The binder covers a surface made mostly of loops on its target, a TlpA family protein disulfide reductase from the Bacteroidota/Chlorobiota group. Tryptophan, proline and valine side chains lie there beside charged residues and backbone groups open to hydrogen bonding.

Target sequence: MIKPTTASRLNVLSHTFFVPFRSSAGFLLSLILIGSLTSCQNKEASFPGMNDPQAVLGGATFQTLDGEPVRLSDFEGQFVVVDFWETWCSPCMEVFPAMQELEDEYGDNFTMLAVNLGKVDDLETVKEFKENNPYTFAYLIDAKKAYDRFQVPGIPFKVMVGPDGQVLKAEMGSSGRQMDYNKVKTFYEETMN

The starting design is a helical minibinder of 63 residues: MLTDEQVQEKFNQLSPEQKEKVKEMLGGMYQYLYDRAKNEKDEEKKQRILRYLLEPINFVASQ

Backbone model:
């Protein structure tokens, strides 16, 4: 008889016993009913109806412009910004210089992944954008449509991921270059320092 | 195959509040993308734009 793996159970029965007292038996474990010290730890979605960004990113594979697969696990130990964009997205263009500044500032500890949706833009459009702009962060393609699984209503959309692979924040929109820089820097410093 | 008139008709059927939501979801770029699709000569590129414009339109209409 055993309880080899218990996923959290209530045990309210008693066994054999003798009581003078004989003790028993009965421990229990009712207090184990209160054995959940953890509050619900769901990260708040930044948009009602968004699917859990941890789950979506955990199953996601992006591609380099040459078609090589990229996963978040490739960046363990780093603070990662996964940024979803397209070339027509004017507010996305305000995010890019802020993220380039942060990548330059923090070096190997900070990685910006610029993930193109591949919806209006095609591969050649993204290659051309890379050639005509000064940014050195990684350009990726959302070839397997991970963006759609978030169920968010637009771009820019960015997800900040800590060095252990946990999603820290998902955020819609841009607040302008300087505010986007300040917000992400604050998250970086709270996480990495 | 989608036409720009079909997309315009679906957009025009939205309420004023829904139209504003679509514009916000596209970062203010609805009219730019619509005009780009209308003037696009390459049918494949035109269809990419028109299909994408329908995503926020259908999203807000389903709310």
């Amino acid at each position: 008889m055993i309880k080899p793996t218990t996923a959290s159970r209530l045990n309210v029965l008693s066994h054999t016993f003798f009581v003078p007292f004989r003790s028993s038996a009965g421990f229990l474990l009712s207090l184990i009913l209160i054995g959940s010290l953890t509050s619900c730890q769901n990260k708040e979605a930044s948009f009602p109806g968004m699917n859990d960004p941890q789950a979506v990113l955990g199953g996601a594979t992006f591609q380099t412009l040459d078609g090589e697969p990229v996963r978040l696990s490739d960046f363990e130990g780093q603070f990662v910004v996964v940024d979803f964009w397209e070339t027509w997205c004017s507010p996305c263009m305000e995010v890019f210089p802020a993220m380039q500044e942060l990548e330059d500032e923090y070096g190997d500890n900070f990685t910006m992944l610029a993930v193109n949706l591949g919806k209006v833009d095609d591969l050649e459009t993204v290659k051309e954008f890379k050639e005509n702009n000064p940014y050195t962060f990684a350009y990726l393609i959302d070839a397997k449509k991970a963006y759609d699984r978030f169920q968010v209503p637009g771009i820019p959309f960015k997800v900040m991921v800590g060095p252990d692979g946990q999603v820290l924040k998902a955020e819609m929109g841009s607040s302008g270059r300087q505010m986007d820089y300040n917000k992400v820097k604050t998250f970086y410093e709270e996480t990495m320092n | 195959m989608l036409t720009d008139e079909q997309v315009q008709e679906k957009f025009n059927q939205l309420s004023p509040e829904q139209k504003e939501k679509v514009k916000e979801m596209l970062g203010g770029m609805y009219q730019y993308l619509y005009d780009r699709a209308k003037n696009e000569k390459d049918e494949e590129k035109k269809q990419r734009i028109l299909r994408y414009l329908l995503e926020p339109i259908n999203f807000v209409a389903s709310q």

All structures and binding effects described here come from computation, not measurement. Each step modifies the best design so far and is compared with it.

## Step 1: K21T

Q: How should the K21T variant rank against the starting design in binding the target?

A: About level, by prediction. Binder position 21, in helix 2, makes no lasting target contact as lysine or threonine, which probably explains the indifference. The binder's Arg48 picks up a contact with target Val120, to no clear benefit. Lys21 stays.

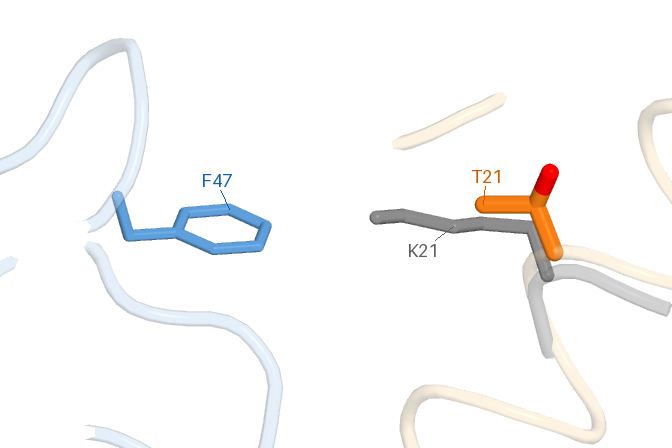
K21T, with the old side chain in gray, the new one in orange and target Phe47 in blue. Here and below, any dashes link polar atoms that lie close in one sampled model; the discussion ignores those that don't recur across predictions.

## Step 2: R48K

Q: Is R48K predicted to strengthen or weaken binding?

A: It is predicted to weaken it greatly. From binder helix 4, Arg48 hydrogen bonds to the backbone of target Gly118 and Lys119. With lysine, the binder cannot be placed reliably. The positive charge is preserved, so the likely loss is arginine's reach and its ability to donate several hydrogen bonds in one plane. Arg48 stays.

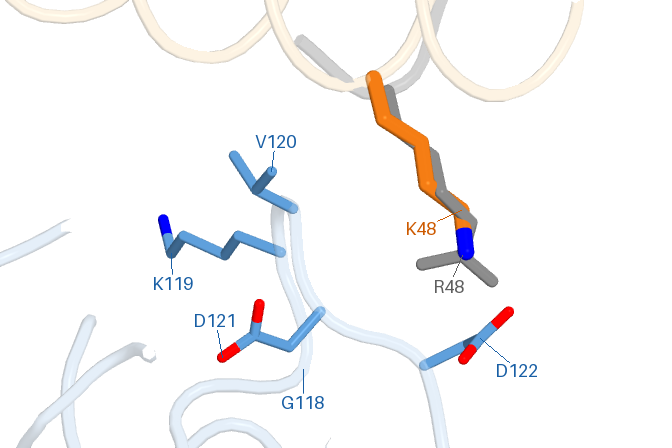
R48K beside target residues Gly118 through Asp122.

## Step 3: R48Y/F59V

Q: What does R48Y/F59V do to the strength of the complex?

A: It sharply weakens the modelled complex and is dropped. Binder helix 4 gives up both the arginine that bonds to the target backbone and the Phe59 ring that rests on target Pro153. No dependable bound arrangement emerges, and this step cannot divide the blame between the substitutions.

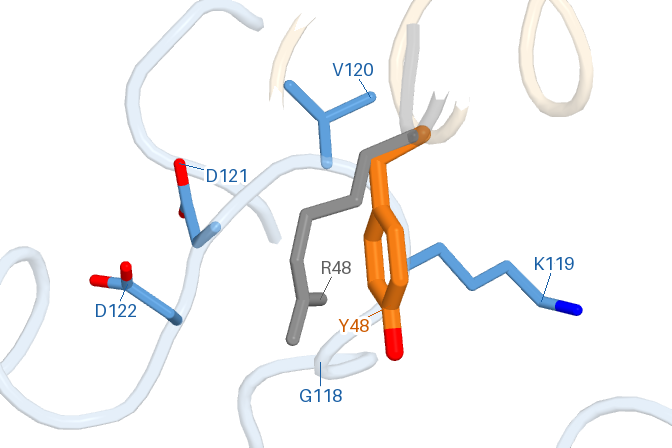
R48Y, laid onto the earlier design's pose, beside target Gly118 through Asp122.

## Step 4: R36N

Q: Does R36N cost us anything in binding?

A: Yes, much of the predicted binding is lost. Arg36, in binder helix 3, only grazes target Trp88 and Val120, yet asparagine leaves the binder's placement uncertain. Such light contacts do not explain so large a loss. Arg36 is retained.

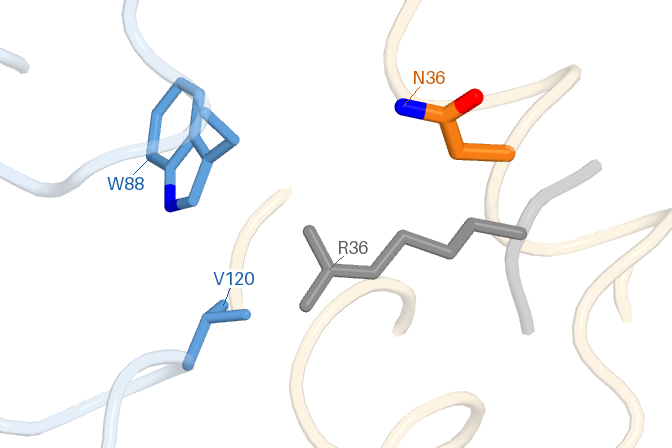
R36N near target Trp88 and Val120.

## Step 5: M29E

Q: With M29E, does the binder become less sticky toward the target?

A: No, it is predicted to become stickier. Met29, in binder helix 3, lies against target Trp88. Glutamate keeps that contact and adds a hydrogen bond to target Ser90. The gain plausibly comes from pairing a carbon stem that suits the ring with a tip that can accept a bond from serine. M29E is carried forward.

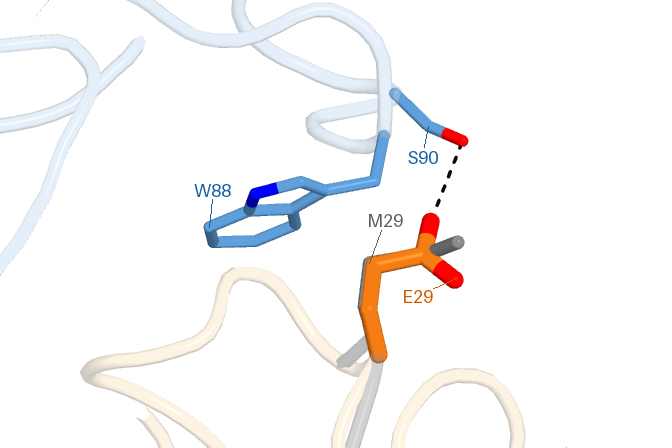
M29E with target Trp88 and Ser90.

## Step 6: L33Q/F59A

Q: Where should L33Q/F59A rank against the best design so far?

A: Far below it in predicted binding. The binder's Leu33, in helix 3, sits against target Trp88, and its Phe59 against target Pro153. One becomes polar, the other loses its ring, and the variant has no trustworthy docked position. Lost hydrophobic packing at either site could be responsible. The pair is discarded.

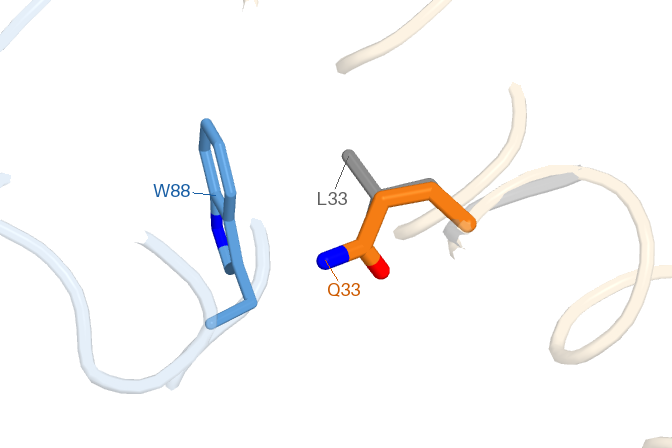
L33Q, laid onto the earlier design's pose, next to target Trp88.

## Step 7: S62K

Q: Is S62K expected to strengthen or weaken binding?

A: Neither; predicted binding stays about the same. Position 62, at the end of binder helix 4, has no persistent target contact with either side chain, so the added charge apparently finds no partner. Ser62 remains.

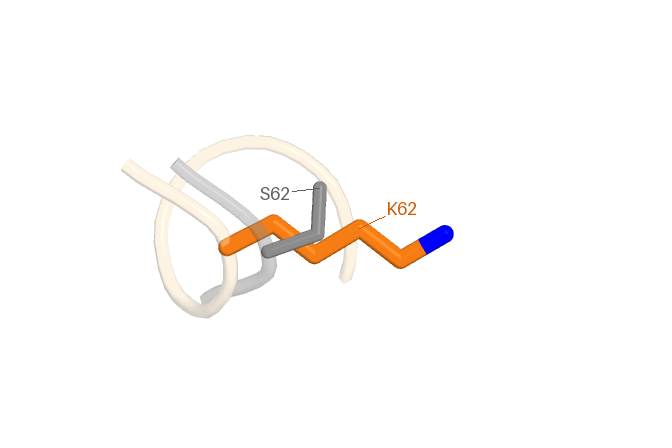
S62K, with no target residue close enough to be drawn.

## Step 8: G27M

Q: What does G27M do to the strength of the complex?

A: It weakens it, according to the prediction. Gly27, in a binder loop, just brushes target Pro91, whereas methionine settles against it. More contact is thus no guarantee of improvement. Glycine allows backbone angles that other residues resist, and the loop may need that freedom. Gly27 is kept.

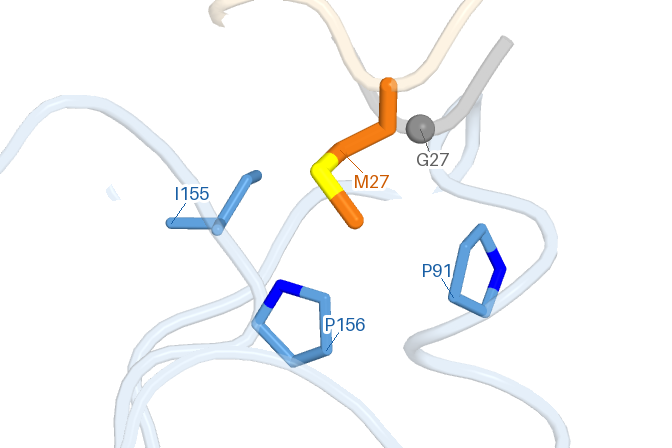
G27M with target Pro91, Ile155 and Pro156.

## Step 9: F59Y

Q: Does F59Y cost us any binding?

A: No cost; predicted binding holds. Tyrosine at binder position 59 rests on target Pro153 as phenylalanine does, suggesting that the shared ring does the work and the hydroxyl adds little. With no clear gain, Phe59 stays.

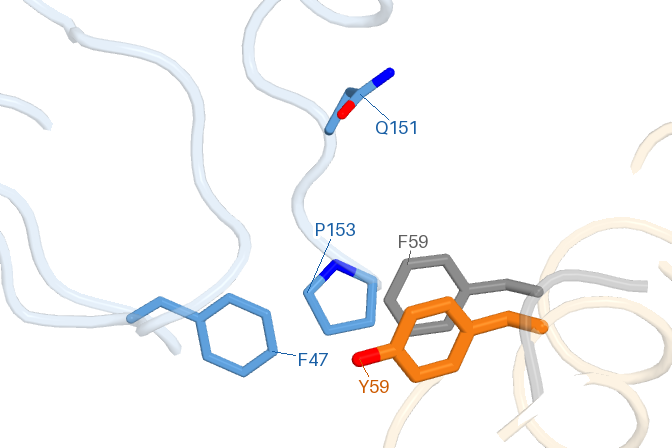
F59Y with target Phe47, Gln151 and Pro153.

## Step 10: Y52I

Q: Does Y52I make the binder less sticky toward the target?

A: Yes, it is predicted to be far less sticky. Tyr52, in binder helix 4, lies against target Trp88, Lys119 and Val120. Isoleucine yields no reliable bound structure. Although hydrophobic, it is shorter and branched, and probably cannot span these residues as the flat ring does. Tyr52 is retained.

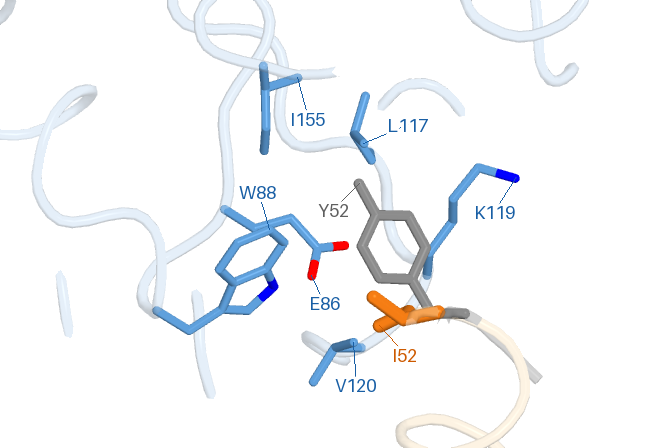
Y52I, laid onto the earlier design's pose, among target residues including Trp88, Lys119 and Val120.

## Step 11: Y30F

Q: How should Y30F rank against the best design so far?

A: Roughly level in computed binding. Neither ring at position 30, in binder helix 3, steadily touches the target, so removing the hydroxyl seems to take nothing from the interface. The substitution is not adopted.

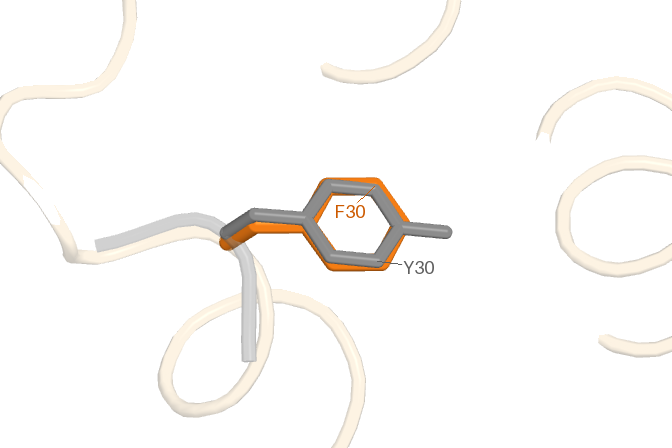
Y30F, with no target residue near enough to appear.

## Step 12: P56V

Q: Is P56V predicted to strengthen or weaken binding?

A: It is predicted to strengthen it. Pro56, in binder helix 4, has no stable target contact, while valine lightly touches target Pro153. Elsewhere, binder Phe59 gains contact with target Gln151, and binder Glu55 stops packing against target Lys119. Proline lacks the backbone hydrogen that helices use for bonding, so a more regular helix may contribute along with the new contacts. P56V joins M29E.

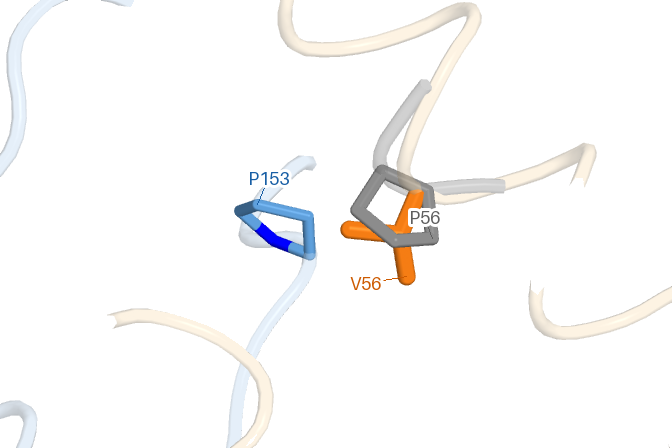
P56V beside target Pro153.

## Step 13: R48Y

Q: What does R48Y alone do to the strength of the complex?

A: It severely weakens the modelled complex and is rejected. The binder's Arg48 now hydrogen bonds to the backbone of target Gly118, Val120 and Asp121, and with tyrosine the docking becomes uncertain. Like lysine, tyrosine presumably cannot reproduce this spread of bonds. It could account for the loss in step 3, though F59V remains untested alone.

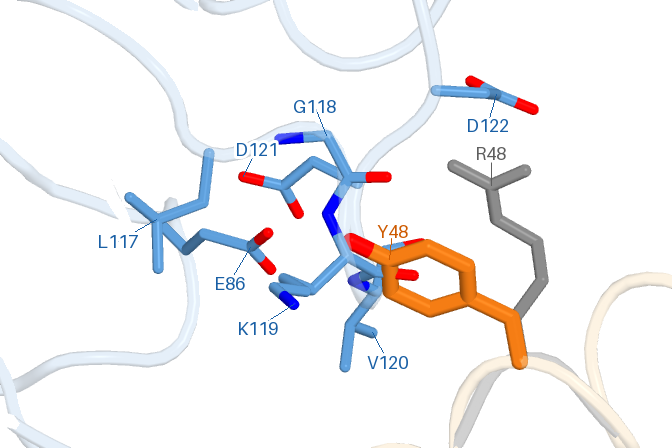
R48Y, laid onto the earlier design's pose, with target Glu86 and Leu117 through Asp122.

## Step 14: L33R

Q: Does L33R cost us anything in binding?

A: Yes, the predicted loss is large. The binder's Leu33 offers target Trp88 a compact nonpolar surface, and the arginine variant finds no convincing position on the target. Arginine can stack on tryptophan, but its length and charge appear ill suited to this spot. Leu33 stays.

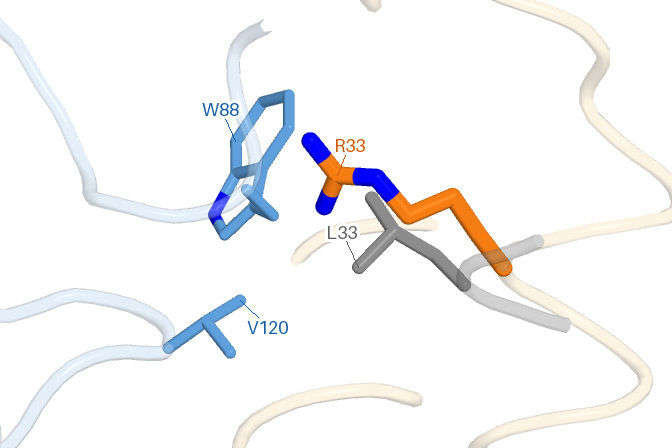
L33R, laid onto the earlier design's pose, near target Trp88 and Val120.

## Step 15: Y52D/Q63D

Q: With Y52D/Q63D, does the binder become less sticky?

A: Yes, much less sticky by prediction, so neither substitution is kept. Binder Tyr52 at this stage contacts target Trp88, Lys119 and Val120 and hydrogen bonds to the backbone of Pro153. Gln63, at the binder's tail, has no steady partner on the target. The variant cannot be docked with confidence. Given step 10, losing the ring is the likelier cause, although neither aspartate is tested separately.

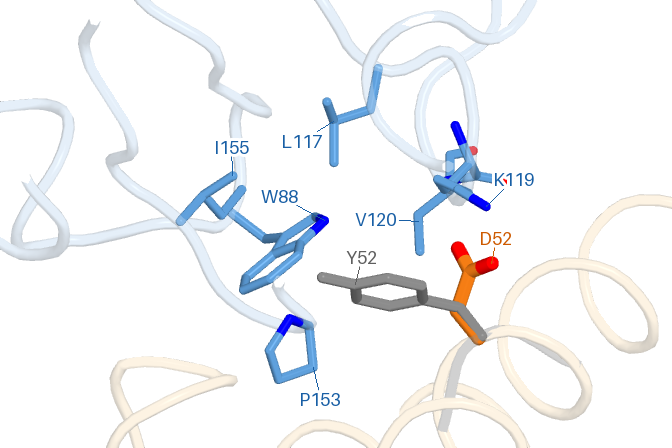
Y52D, laid onto the earlier design's pose, among target residues including Trp88, Lys119, Val120 and Pro153.

## Step 16: M25Y/I49T

Q: How should M25Y/I49T rank against the best design so far?

A: Above it in predicted binding. In binder helix 2, Met25 contacts target Phe47, Pro153 and Gly154, whereas tyrosine lies against Pro153 and the strand residue Met172. In binder helix 4, Ile49 presses on target Val120, which the smaller threonine only skims. The ring's reach to Met172 may help, but neither substitution can be credited alone. Both are carried forward.

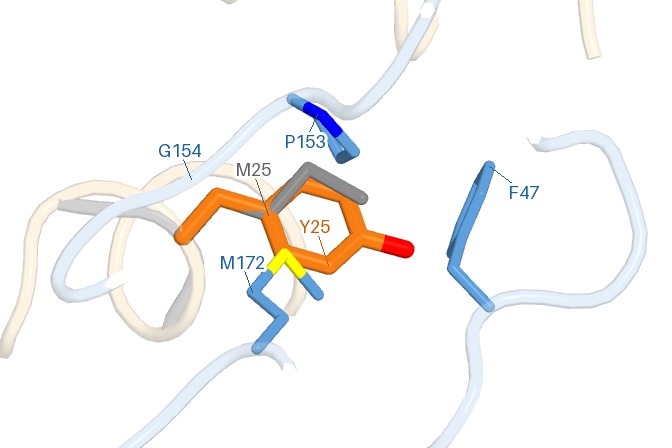
M25Y, with the old binder laid onto the new pose, beside target Phe47, Pro153, Gly154 and Met172.

## Step 17: L33F

Q: Is L33F expected to strengthen or weaken binding?

A: It is expected to weaken it greatly. With phenylalanine replacing the binder leucine that meets target Trp88, no credible bound arrangement is found. Both side chains are hydrophobic, so size and shape probably matter here, a reading that also fits the arginine result. Leu33 remains.

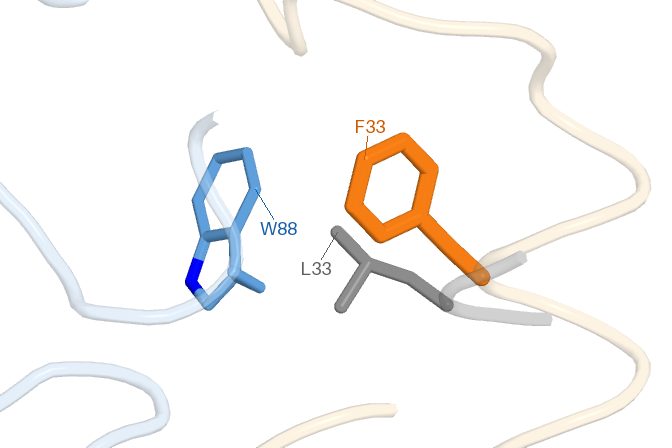
L33F, laid onto the earlier design's pose, next to target Trp88.

## Step 18: V56A

Q: What does V56A do to the strength of the complex?

A: It greatly weakens the computed complex. Binder position 56 loses its light touch on target Pro153. The binder's Tyr25 also parts from target Met172, and its Phe59 from target Phe47. Alanine suits helices well, so removing proline is unlikely to be the whole explanation of step 12. Valine's branched bulk may help seat its neighbors on the target. Val56 stays.

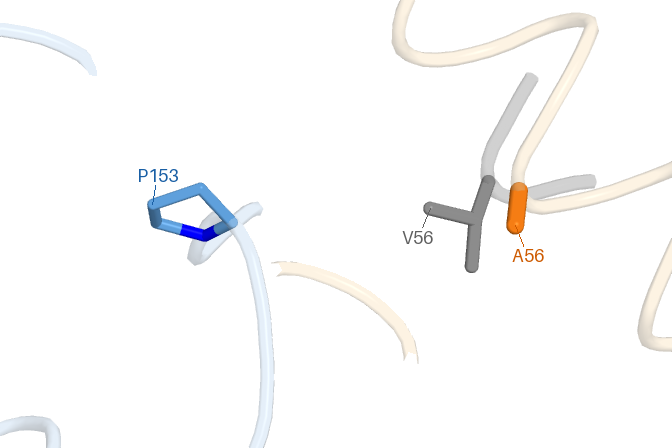
V56A beside target Pro153.

## What the target wants from a binder

The best design overall comes from step 16 and carries M25Y/M29E/I49T/P56V. It is predicted to bind far better than the starting design, and its interface is modelled with confidence.

Final sequence: MLTDEQVQEKFNQLSPEQKEKVKEYLGGEYQYLYDRAKNEKDEEKKQRTLRYLLEVINFVASQ

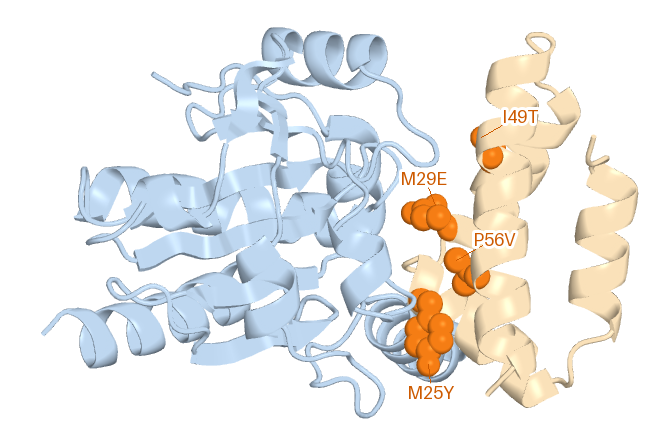
The whole final complex, with the target in pale blue, the binder in pale orange and side chains that differ from the start as orange spheres.

Around target Trp88, the predictions favor leucine at binder position 33, tyrosine at 52 to extend the packing to target Lys119 and Val120, and glutamate at 29 to bond with target Ser90. Along the target loop from Gly118 to Asp122, they favor arginine at binder position 48 for backbone hydrogen bonds. Binder Leu26 also lies on Trp88, and binder Glu55 forms a salt bridge with Lys119 while sitting near the like charge of target Asp148, but neither position is varied.

Around target Pro153, the predictions favor phenylalanine or tyrosine at binder position 59, valine at 56, and tyrosine at 25, the last tested only together with threonine at 49.

They argue against lysine or tyrosine at binder position 48, longer or bulkier residues at 33, loss of the ring at 52, and alanine at 56. They also favor keeping the binder's Gly27 and Arg36, despite their faint contacts. The substitutions at binder positions 21, 30 and 62, which lack steady target contact both before and after, leave predicted binding about where it is.